User: An exposed phenylalanine sits amid the strands of a site on Jacalin-related lectin 9-like, from Caryophyllales. How does this nanobody meet it?

Target: MLKVGPFPSPNRVYSTNNKEGMEIVVWDEKKEKGKLAQMFISYDSQCINSLAFQYIEGDQFTLSPIFGSQNLDAPNFETVTFMDGSDNEYYITRVSGSHGIIDNQKARGLKTLTIETNEKTYGPFGYPYSDTNFNISLGFGDQFGGFHGTASSDIIKSIGVGR

Starting nanobody: QVQLVESGGGLVQAGGSLRLSCAASGFTGLVITMAWYRQAPGKEREWVAAIFVLTNTTRYADSVKGRFTISRDNAKNTVYLQMNSLKPEDTAVYYCNVQSFGGLRQGSDYWGQGTQVTVSA

The two are predicted to dock like this:
Amino acid sequence: MLKVGPFPSPNRVYSTNNKEGMEIVVWDEKKEKGKLAQMFISYDSQCINSLAFQYIEGDQFTLSPIFGSQNLDAPNFETVTFMDGSDNEYYITRVSGSHGIIDNQKARGLKTLTIETNEKTYGPFGYPYSDTNFNISLGFGDQFGGFHGTASSDIIKSIGVGR
Amino acid sequence: QVQLVESGGGLVQAGGSLRLSCAASGFTGLVITMAWYRQAPGKEREWVAAIFVLTNTTRYADSVKGRFTISRDNAKNTVYLQMNSLKPEDTAVYYCNVQSFGGLRQGSDYWGQGTQVTVSA
């Protein structure tokens, strides 16, 4: 399995000497947890606050932890459903967005997120005025192997994908 | 306190119909999935049907497609399983299951106590 990211790079995120009281959590949601059924995204006008996932493994549904802020009812909340009963197979073809300084957090993190599939584009979520500064193309077919990244108790700090 | 209460089970002849209900109460978080599972004597519990609450999307196990219908009453947090064209192979204890984000950092998985369905030849 080949991983791409996370963005921003690990050397910008692995400062375990982050500002006082902020703990950085590393997370990795690999494809062997089953097929990704849904993705849950909370965000405000400045950044992506939390991510959570639901998988189908065999005949069982499984929820991931909530990464980032534990309030999925932040100002904005979106559900991306990859298994909505269509005969067409939904799969992720591109993950893109921006990272940088988040003014209301005084910290670096994930500012915008866009998810493209073979059917439609979801987002951009988060800060609407940032230029895209990372772009992970997965190409044709279901090449998606899961999400990975880092988070604090308030925000998503980085995101990447496995192939 | 989360509680799931199933009802509607019973004895029915092959070809008949039953409607199961599951009343869900006490949730403090975001309900994600409501589902039905079943367990026949001597067998492992198996999934039957599910509804993704936020999108109102349904899925079914192959063995019940076309015969069973899952639905919910959004106002009452009640999920139903309409079972038509019942076969002896459908005999099992049927369990209601709910998944929610309702606490710490981890999603929660809740189960009812089950209702018996018996389909006679």

Model: That residue, target Phe61, lies against binder Trp47, Ala50, Phe52 and Gln99, numbering each chain sequentially. Nearby, target Phe40, Leu63, Ile66 and Phe77 offer more nonpolar surface. All structures and binding effects here are model predictions, so experiments might show otherwise.

User: Binder Thr57 in CDR2 rests on target Asp84, and Arg105 in CDR3 shares a backbone hydrogen bond with target Ile66. Does Thr57Ser with Arg105Phe make the association less stable?

Model: No, predicted stability is about the same. Ser57 has no lasting contact, while Phe105 trades the backbone bond for contact with target Gln70. Gains elsewhere may offset these losses. The starting design remains the parent, the best so far.

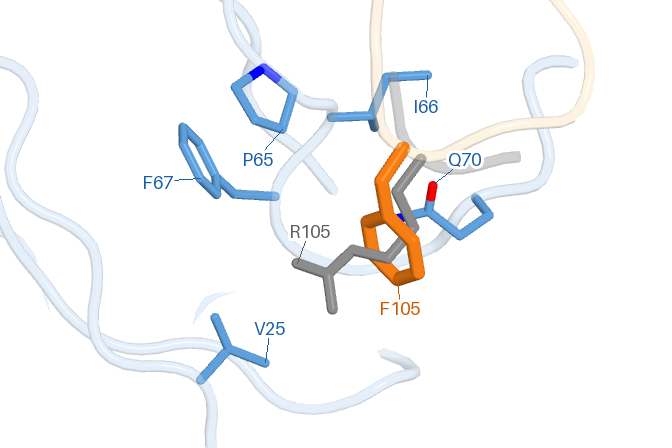
Arg105Phe, with the old side chain gray, the new one orange, and target residues including Ile66 and Gln70 blue. Here and below, any dashes link polar atoms that lie close in one sampled model; a bond that most other predictions lack is treated as absent in the text.

User: Binder Leu104 in CDR3 grazes target Gln70. Where does Leu104Ile stand relative to the parent?

Model: Level with it in predicted binding. Ile104 only brushes target Ile66 and Gln70, so the altered branching probably has little to act on.

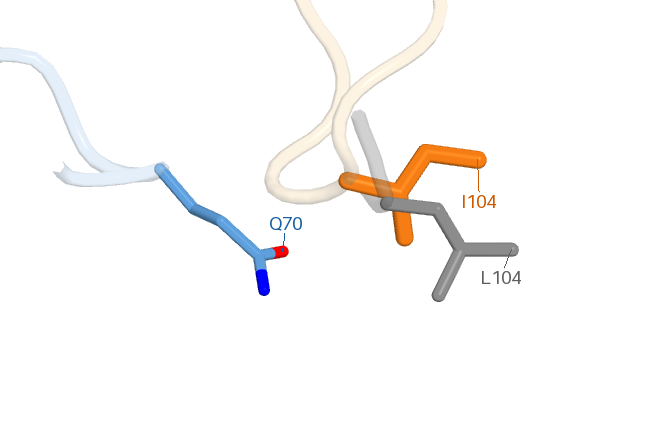
Leu104Ile beside target Gln70.

User: Binder Phe52 in CDR2 contacts target Gln38, Phe61 and Thr81. Binder Gln99 in CDR3 lies against target Phe61 and Leu63, hydrogen-bonding to Gln54 and the Phe61 backbone. Does Phe52Trp with Gln99Ile enhance binding?

Model: No, predicted binding is greatly diminished, and the candidate cannot be placed reliably. A larger ring or a beta-branched side chain might crowd target Phe61, but neither substitution is isolated.

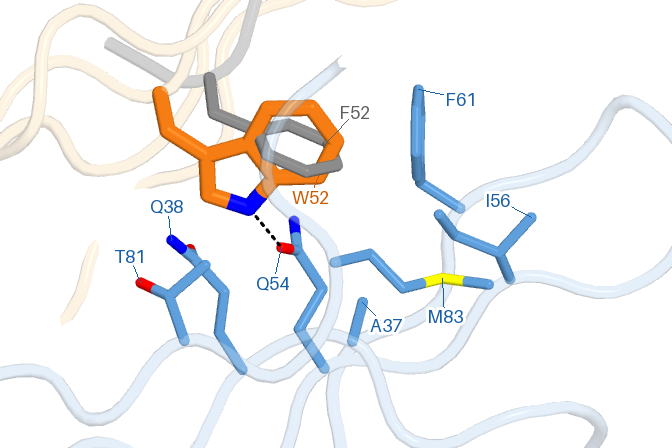
Phe52Trp near target Gln38, Phe61 and Thr81.

User: Binder Ile32 in CDR1 sits against target Phe40 and Leu63. With Ile32Leu and, at the rim, Leu104Val, does the candidate bind less or more avidly?

Model: Far less avidly, the predictions say, with no dependable bound arrangement. Disturbed packing at position 32 seems the likelier cause, since position 104 makes so little contact, but both may contribute.

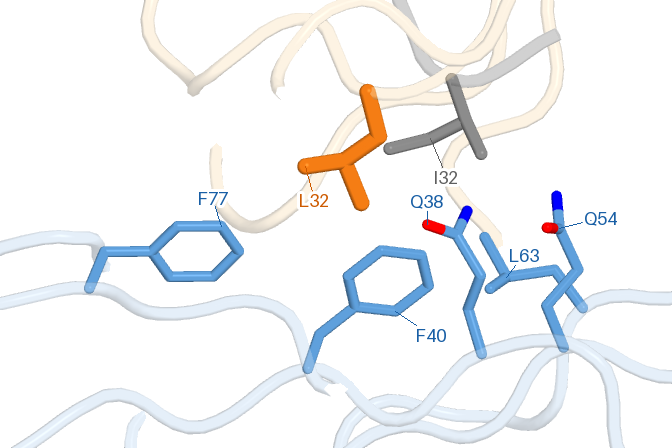
Ile32Leu near target Phe40, Leu63 and Phe77.

User: Does Arg105Ile alone, at the backbone link to target Ile66, destabilize the association?

Model: No, modelled stability hardly changes. The backbone bond survives, and binder Arg59 and Lys65 gain salt bridges to target Glu89 and Asp87, respectively, without a net benefit. The arginine side chain at 105 appears dispensable.

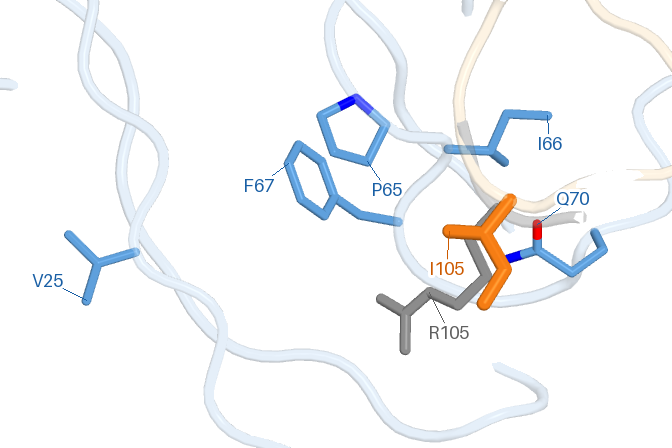
Arg105Ile near target Pro65, Ile66 and Gln70.

User: Where does Arg105Gly, which removes that side chain altogether, stand against the parent?

Model: Ahead in predicted binding, and it becomes the parent. Gly105 keeps the bond to target Ile66. In the framework, binder Tyr37 gains a hydrogen bond to the target Asp59 backbone, and binder Lys65 pairs with target Asp87. Each of those contacts also appears in a neutral candidate, so glycine's backbone freedom may be what helps the loop settle.

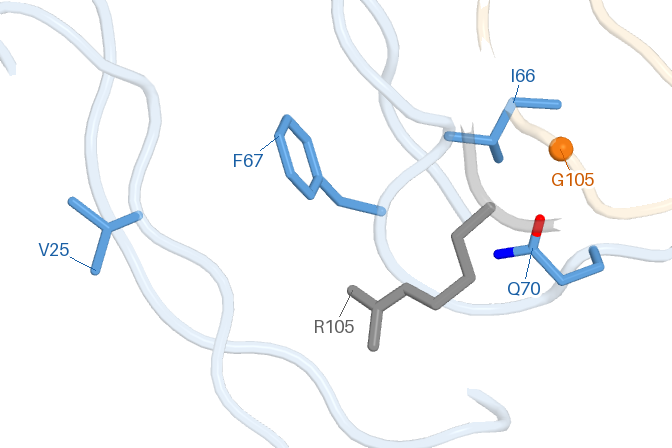
Arg105Gly near target Ile66, Phe67 and Gln70.

User: Binder Leu54 in CDR2 covers target Phe40 and Phe77, while Asp109 in CDR3 skims target Gln60. Is binding enhanced by Leu54Pro with Asp109Gly?

Model: No, it is predicted to diminish. Pro54 scarcely reaches target Phe40 and Thr79, and Gly109 has no consistent partner. Binder Gly107 gains a backbone bond to target Leu63, but Gly105 loses its own. Reduced cover of the aromatic patch could explain this, as could altered loop shapes.

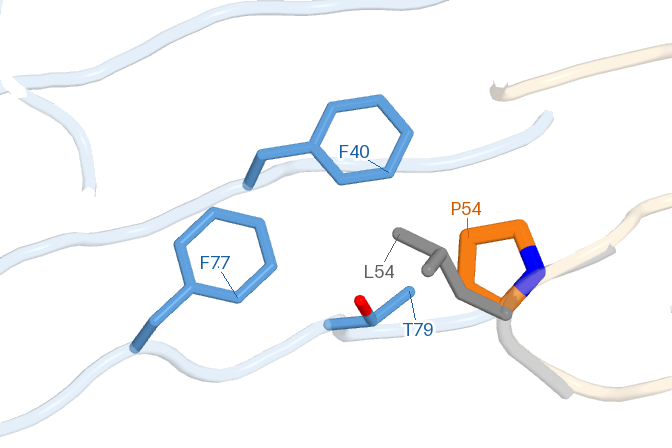
Leu54Pro beside target Phe40, Phe77 and Thr79.

User: In this parent, binder Phe52 also reaches target Met83, and Ser108 in CDR3 brushes target Leu63. Does Phe52His with Ser108Asn bind less or more avidly?

Model: Much less avidly in the model, despite new hydrogen bonds from His52 to target Gln38 and from Asn108 to the target Leu63 backbone. The phenylalanine's packing disappears, as does the backbone bond of binder Gly105. The polar contacts probably cannot repay the lost nonpolar burial, though the substitutions' effects cannot be separated.

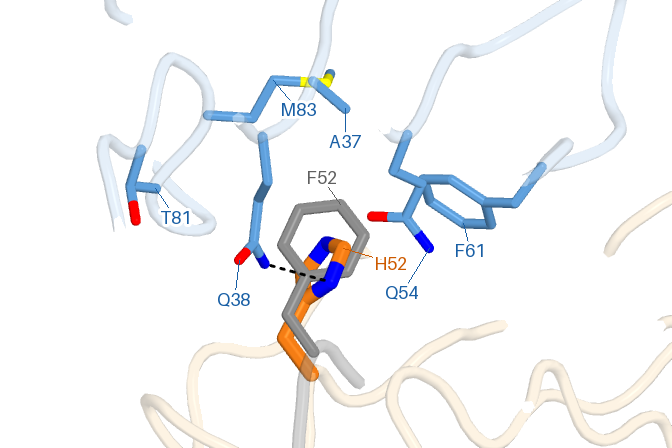
Phe52His near target Gln38, Phe61 and Met83.

User: Binder Leu30 in CDR1 leans on target Phe77, and Gly105 bonds to target Ile66. Does Leu30Val with Gly105Ile make the complex less stable?

Model: Yes, predicted stability falls steeply. Val30 only grazes target Leu72 and Phe77, Ile105 holds no lasting contact, and binder Leu54 leaves target Phe40. Valine may be too short, while isoleucine probably forfeits glycine's advantage.

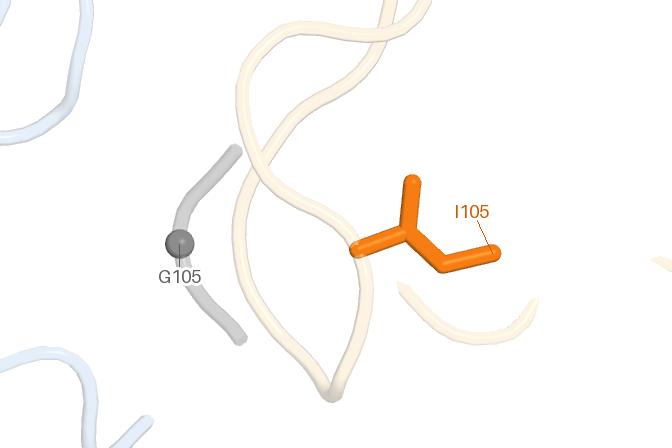
Gly105Ile, with the old binder laid onto the new pose and no target residue close enough to draw.

User: Binder Thr55 in CDR2 touches target Thr79 and hydrogen-bonds to target Thr81. Where does Thr55Phe stand when paired with Ile32Leu, over target Phe40 and Leu63?

Model: Far behind the parent in predicted binding, with no trustworthy placement. Phenylalanine adds bulk and removes a hydroxyl. Both candidates containing Ile32Leu fare badly, which casts suspicion on it without isolating it.

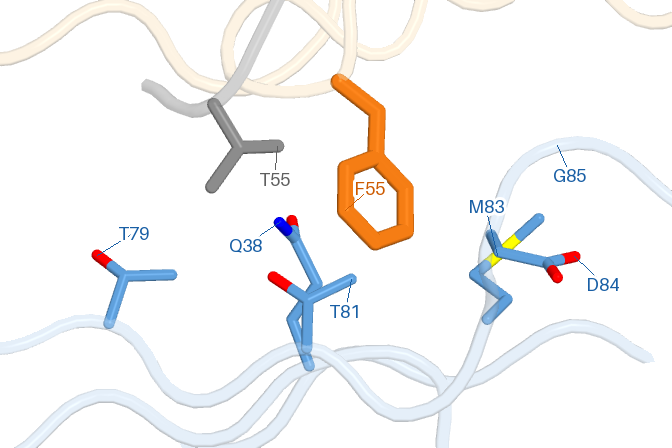
Thr55Phe near target Gln38, Thr79 and Thr81.

User: Binder Gln99 bonds to target Gln54 and Phe61, and its neighbor Ser100 lightly touches target Leu63. Does Gln99Asn with Ser100Thr enhance binding?

Model: No, computed binding drops sharply, and the bound geometry is uncertain. Asparagine keeps the amide but may fall short of its partners, and threonine's branching could also disturb the loop.

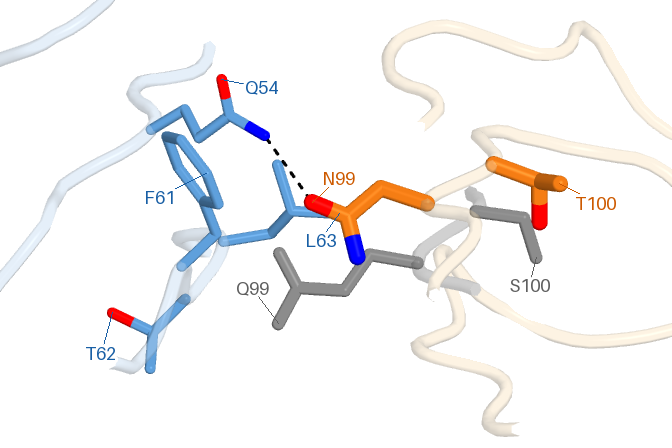
Gln99Asn and Ser100Thr near target Gln54, Phe61 and Leu63.

User: Binder Phe101 in CDR3 nestles among target Phe40, Ala52, Leu63 and Ile66. With Phe101Asp, plus Gly105Lys at the backbone link, is binding less or more avid?

Model: It is expected to be far less avid, and no convincing complex emerges. Burying a carboxylate among nonpolar groups is probably costly, and losing glycine may add to the penalty.

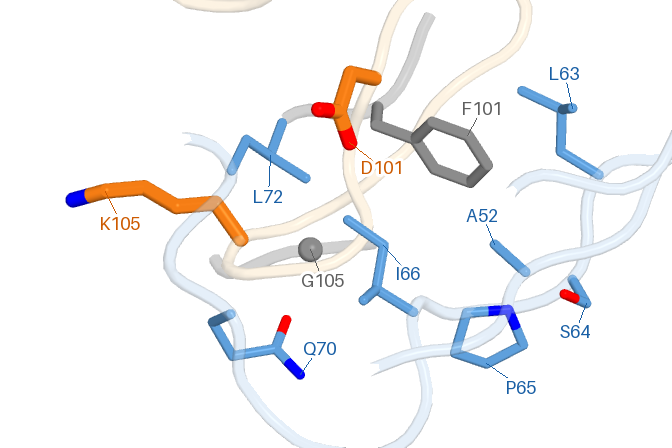
Phe101Asp and Gly105Lys laid onto the earlier design's pose, near target Ala52, Leu63 and Ile66.

User: Binder Thr57 rests on target Asp84, and Gly107 in CDR3 skims target Leu63 and Ser64. Does Thr57Ile with Gly107Ala make the association less stable?

Model: No, it is predicted to become more stable, and this candidate is now the parent. Ile57 reaches target Thr81 as well as Asp84, and Ala107 settles against target Leu63. Both seem to fill spare room with nonpolar groups, though their shares of the gain are unknown.

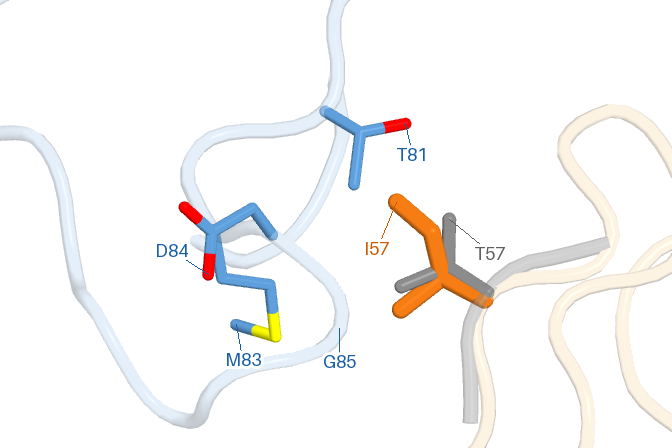
Thr57Ile near target Thr81, Met83 and Asp84.

User: Where does Phe101Glu alone stand, replacing the ring among target Phe40, Ala52, Leu63 and Ile66?

Model: Far behind the parent in modelled binding, without a reliable docking arrangement. This substitution isolates position 101, and suggests that the hollow needs nonpolar bulk and offers a negative charge no compensation for shedding water.

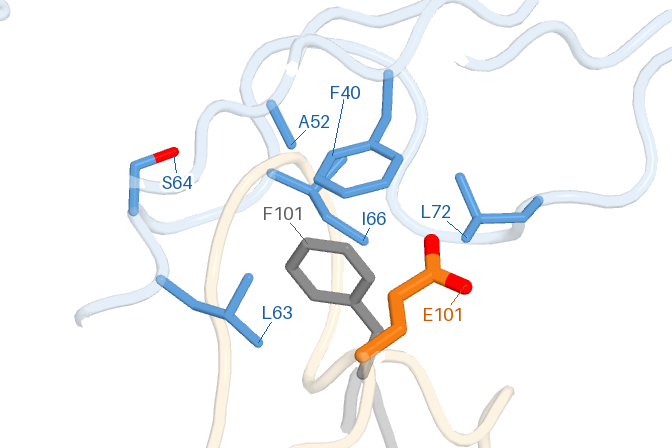
Phe101Glu laid onto the earlier design's pose, near target Phe40, Leu63 and Ile66.

User: Binder Ile57 contacts target Thr81 and Asp84. Is binding enhanced by Ile57Leu with Phe101Thr, an uncharged residue for that same hollow?

Model: No, predicted binding is severely diminished. Leu57 only brushes target Thr81 and Met83. Thr101 touches target Ile66 and Leu72 but misses Phe40, Ala52 and Leu63, and other CDR3 contacts shift. Losing the ring may therefore hurt even without added charge, although Ile57Leu could contribute.

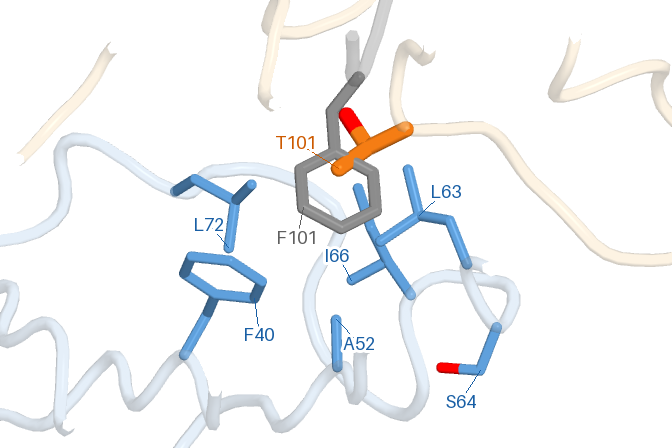
Phe101Thr near target Phe40, Ile66 and Leu72.

User: Binder Gln99 still hydrogen-bonds to target Gln54 and Phe61, and Ser100 grazes target Leu63. Does Gln99Leu with Ser100Asp bind less or more avidly than the parent?

Model: More avidly by prediction, and both substitutions are kept. Leu99 gives up the hydrogen bonds but stays against target Phe61, while Asp100 only skims target Leu63. In CDR2, binder Phe52 exchanges target Thr81 for Gln54, Thr55 bonds to target Gln38, and Ile57 reaches target Met83. Leucine may fit this spot better than asparagine or isoleucine, but each comes with a second substitution, so the credit is uncertain.

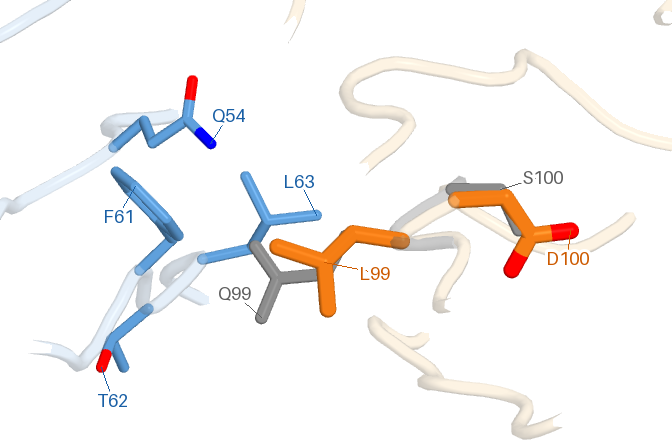
Gln99Leu and Ser100Asp near target Gln54, Phe61 and Leu63.

User: Which design is best overall?

Model: The one carrying Thr57Ile, Gln99Leu, Ser100Asp, Arg105Gly and Gly107Ala. It is predicted to bind far better than the start, with a confidently modelled interface.

Final nanobody: QVQLVESGGGLVQAGGSLRLSCAASGFTGLVITMAWYRQAPGKEREWVAAIFVLTNITRYADSVKGRFTISRDNAKNTVYLQMNSLKPEDTAVYYCNVLDFGGLGQASDYWGQGTQVTVSA

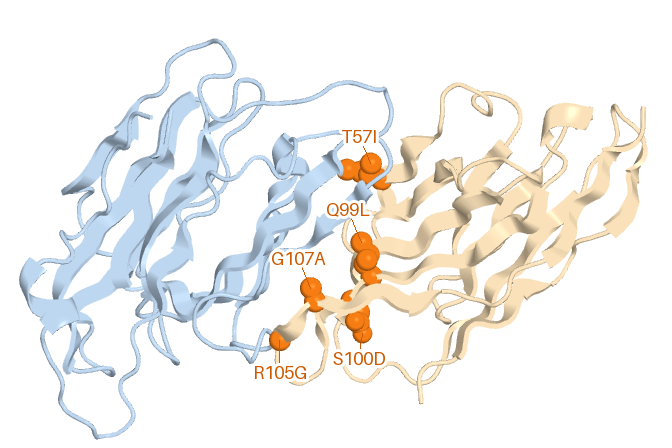
The whole final complex, with the target pale blue, the binder pale orange, and side chains that differ from the start as orange spheres.

User: What does this target want from a binder?

Model: The predictions favor closely fitted nonpolar side chains across its strands. The clearest case is binder Phe101, whose ring meets target Phe40, Ala52, Leu63 and Ile66. Binder Trp47, Ala50, Phe52 and Leu99 surround target Phe61, while binder Leu30, Ile32 and Leu54 cover the patch around target Phe40 and Phe77.

Around that core, they favor glycine at binder position 105, and isoleucine at 57 together with alanine at 107. Binder Thr33, Tyr37 and Thr55 supply hydrogen bonds, and binder Arg59 and Lys65 complement target Glu89 and Asp87.

They argue most directly against negative charge at binder position 101. Paired substitutions also warn against shortening the residues at 30, 54 or 99, reshaping Ile32, enlarging Thr55, or exchanging the Phe52 ring. On this surface, the predictions favor keeping snug packing over trading it for extra hydrogen bonds.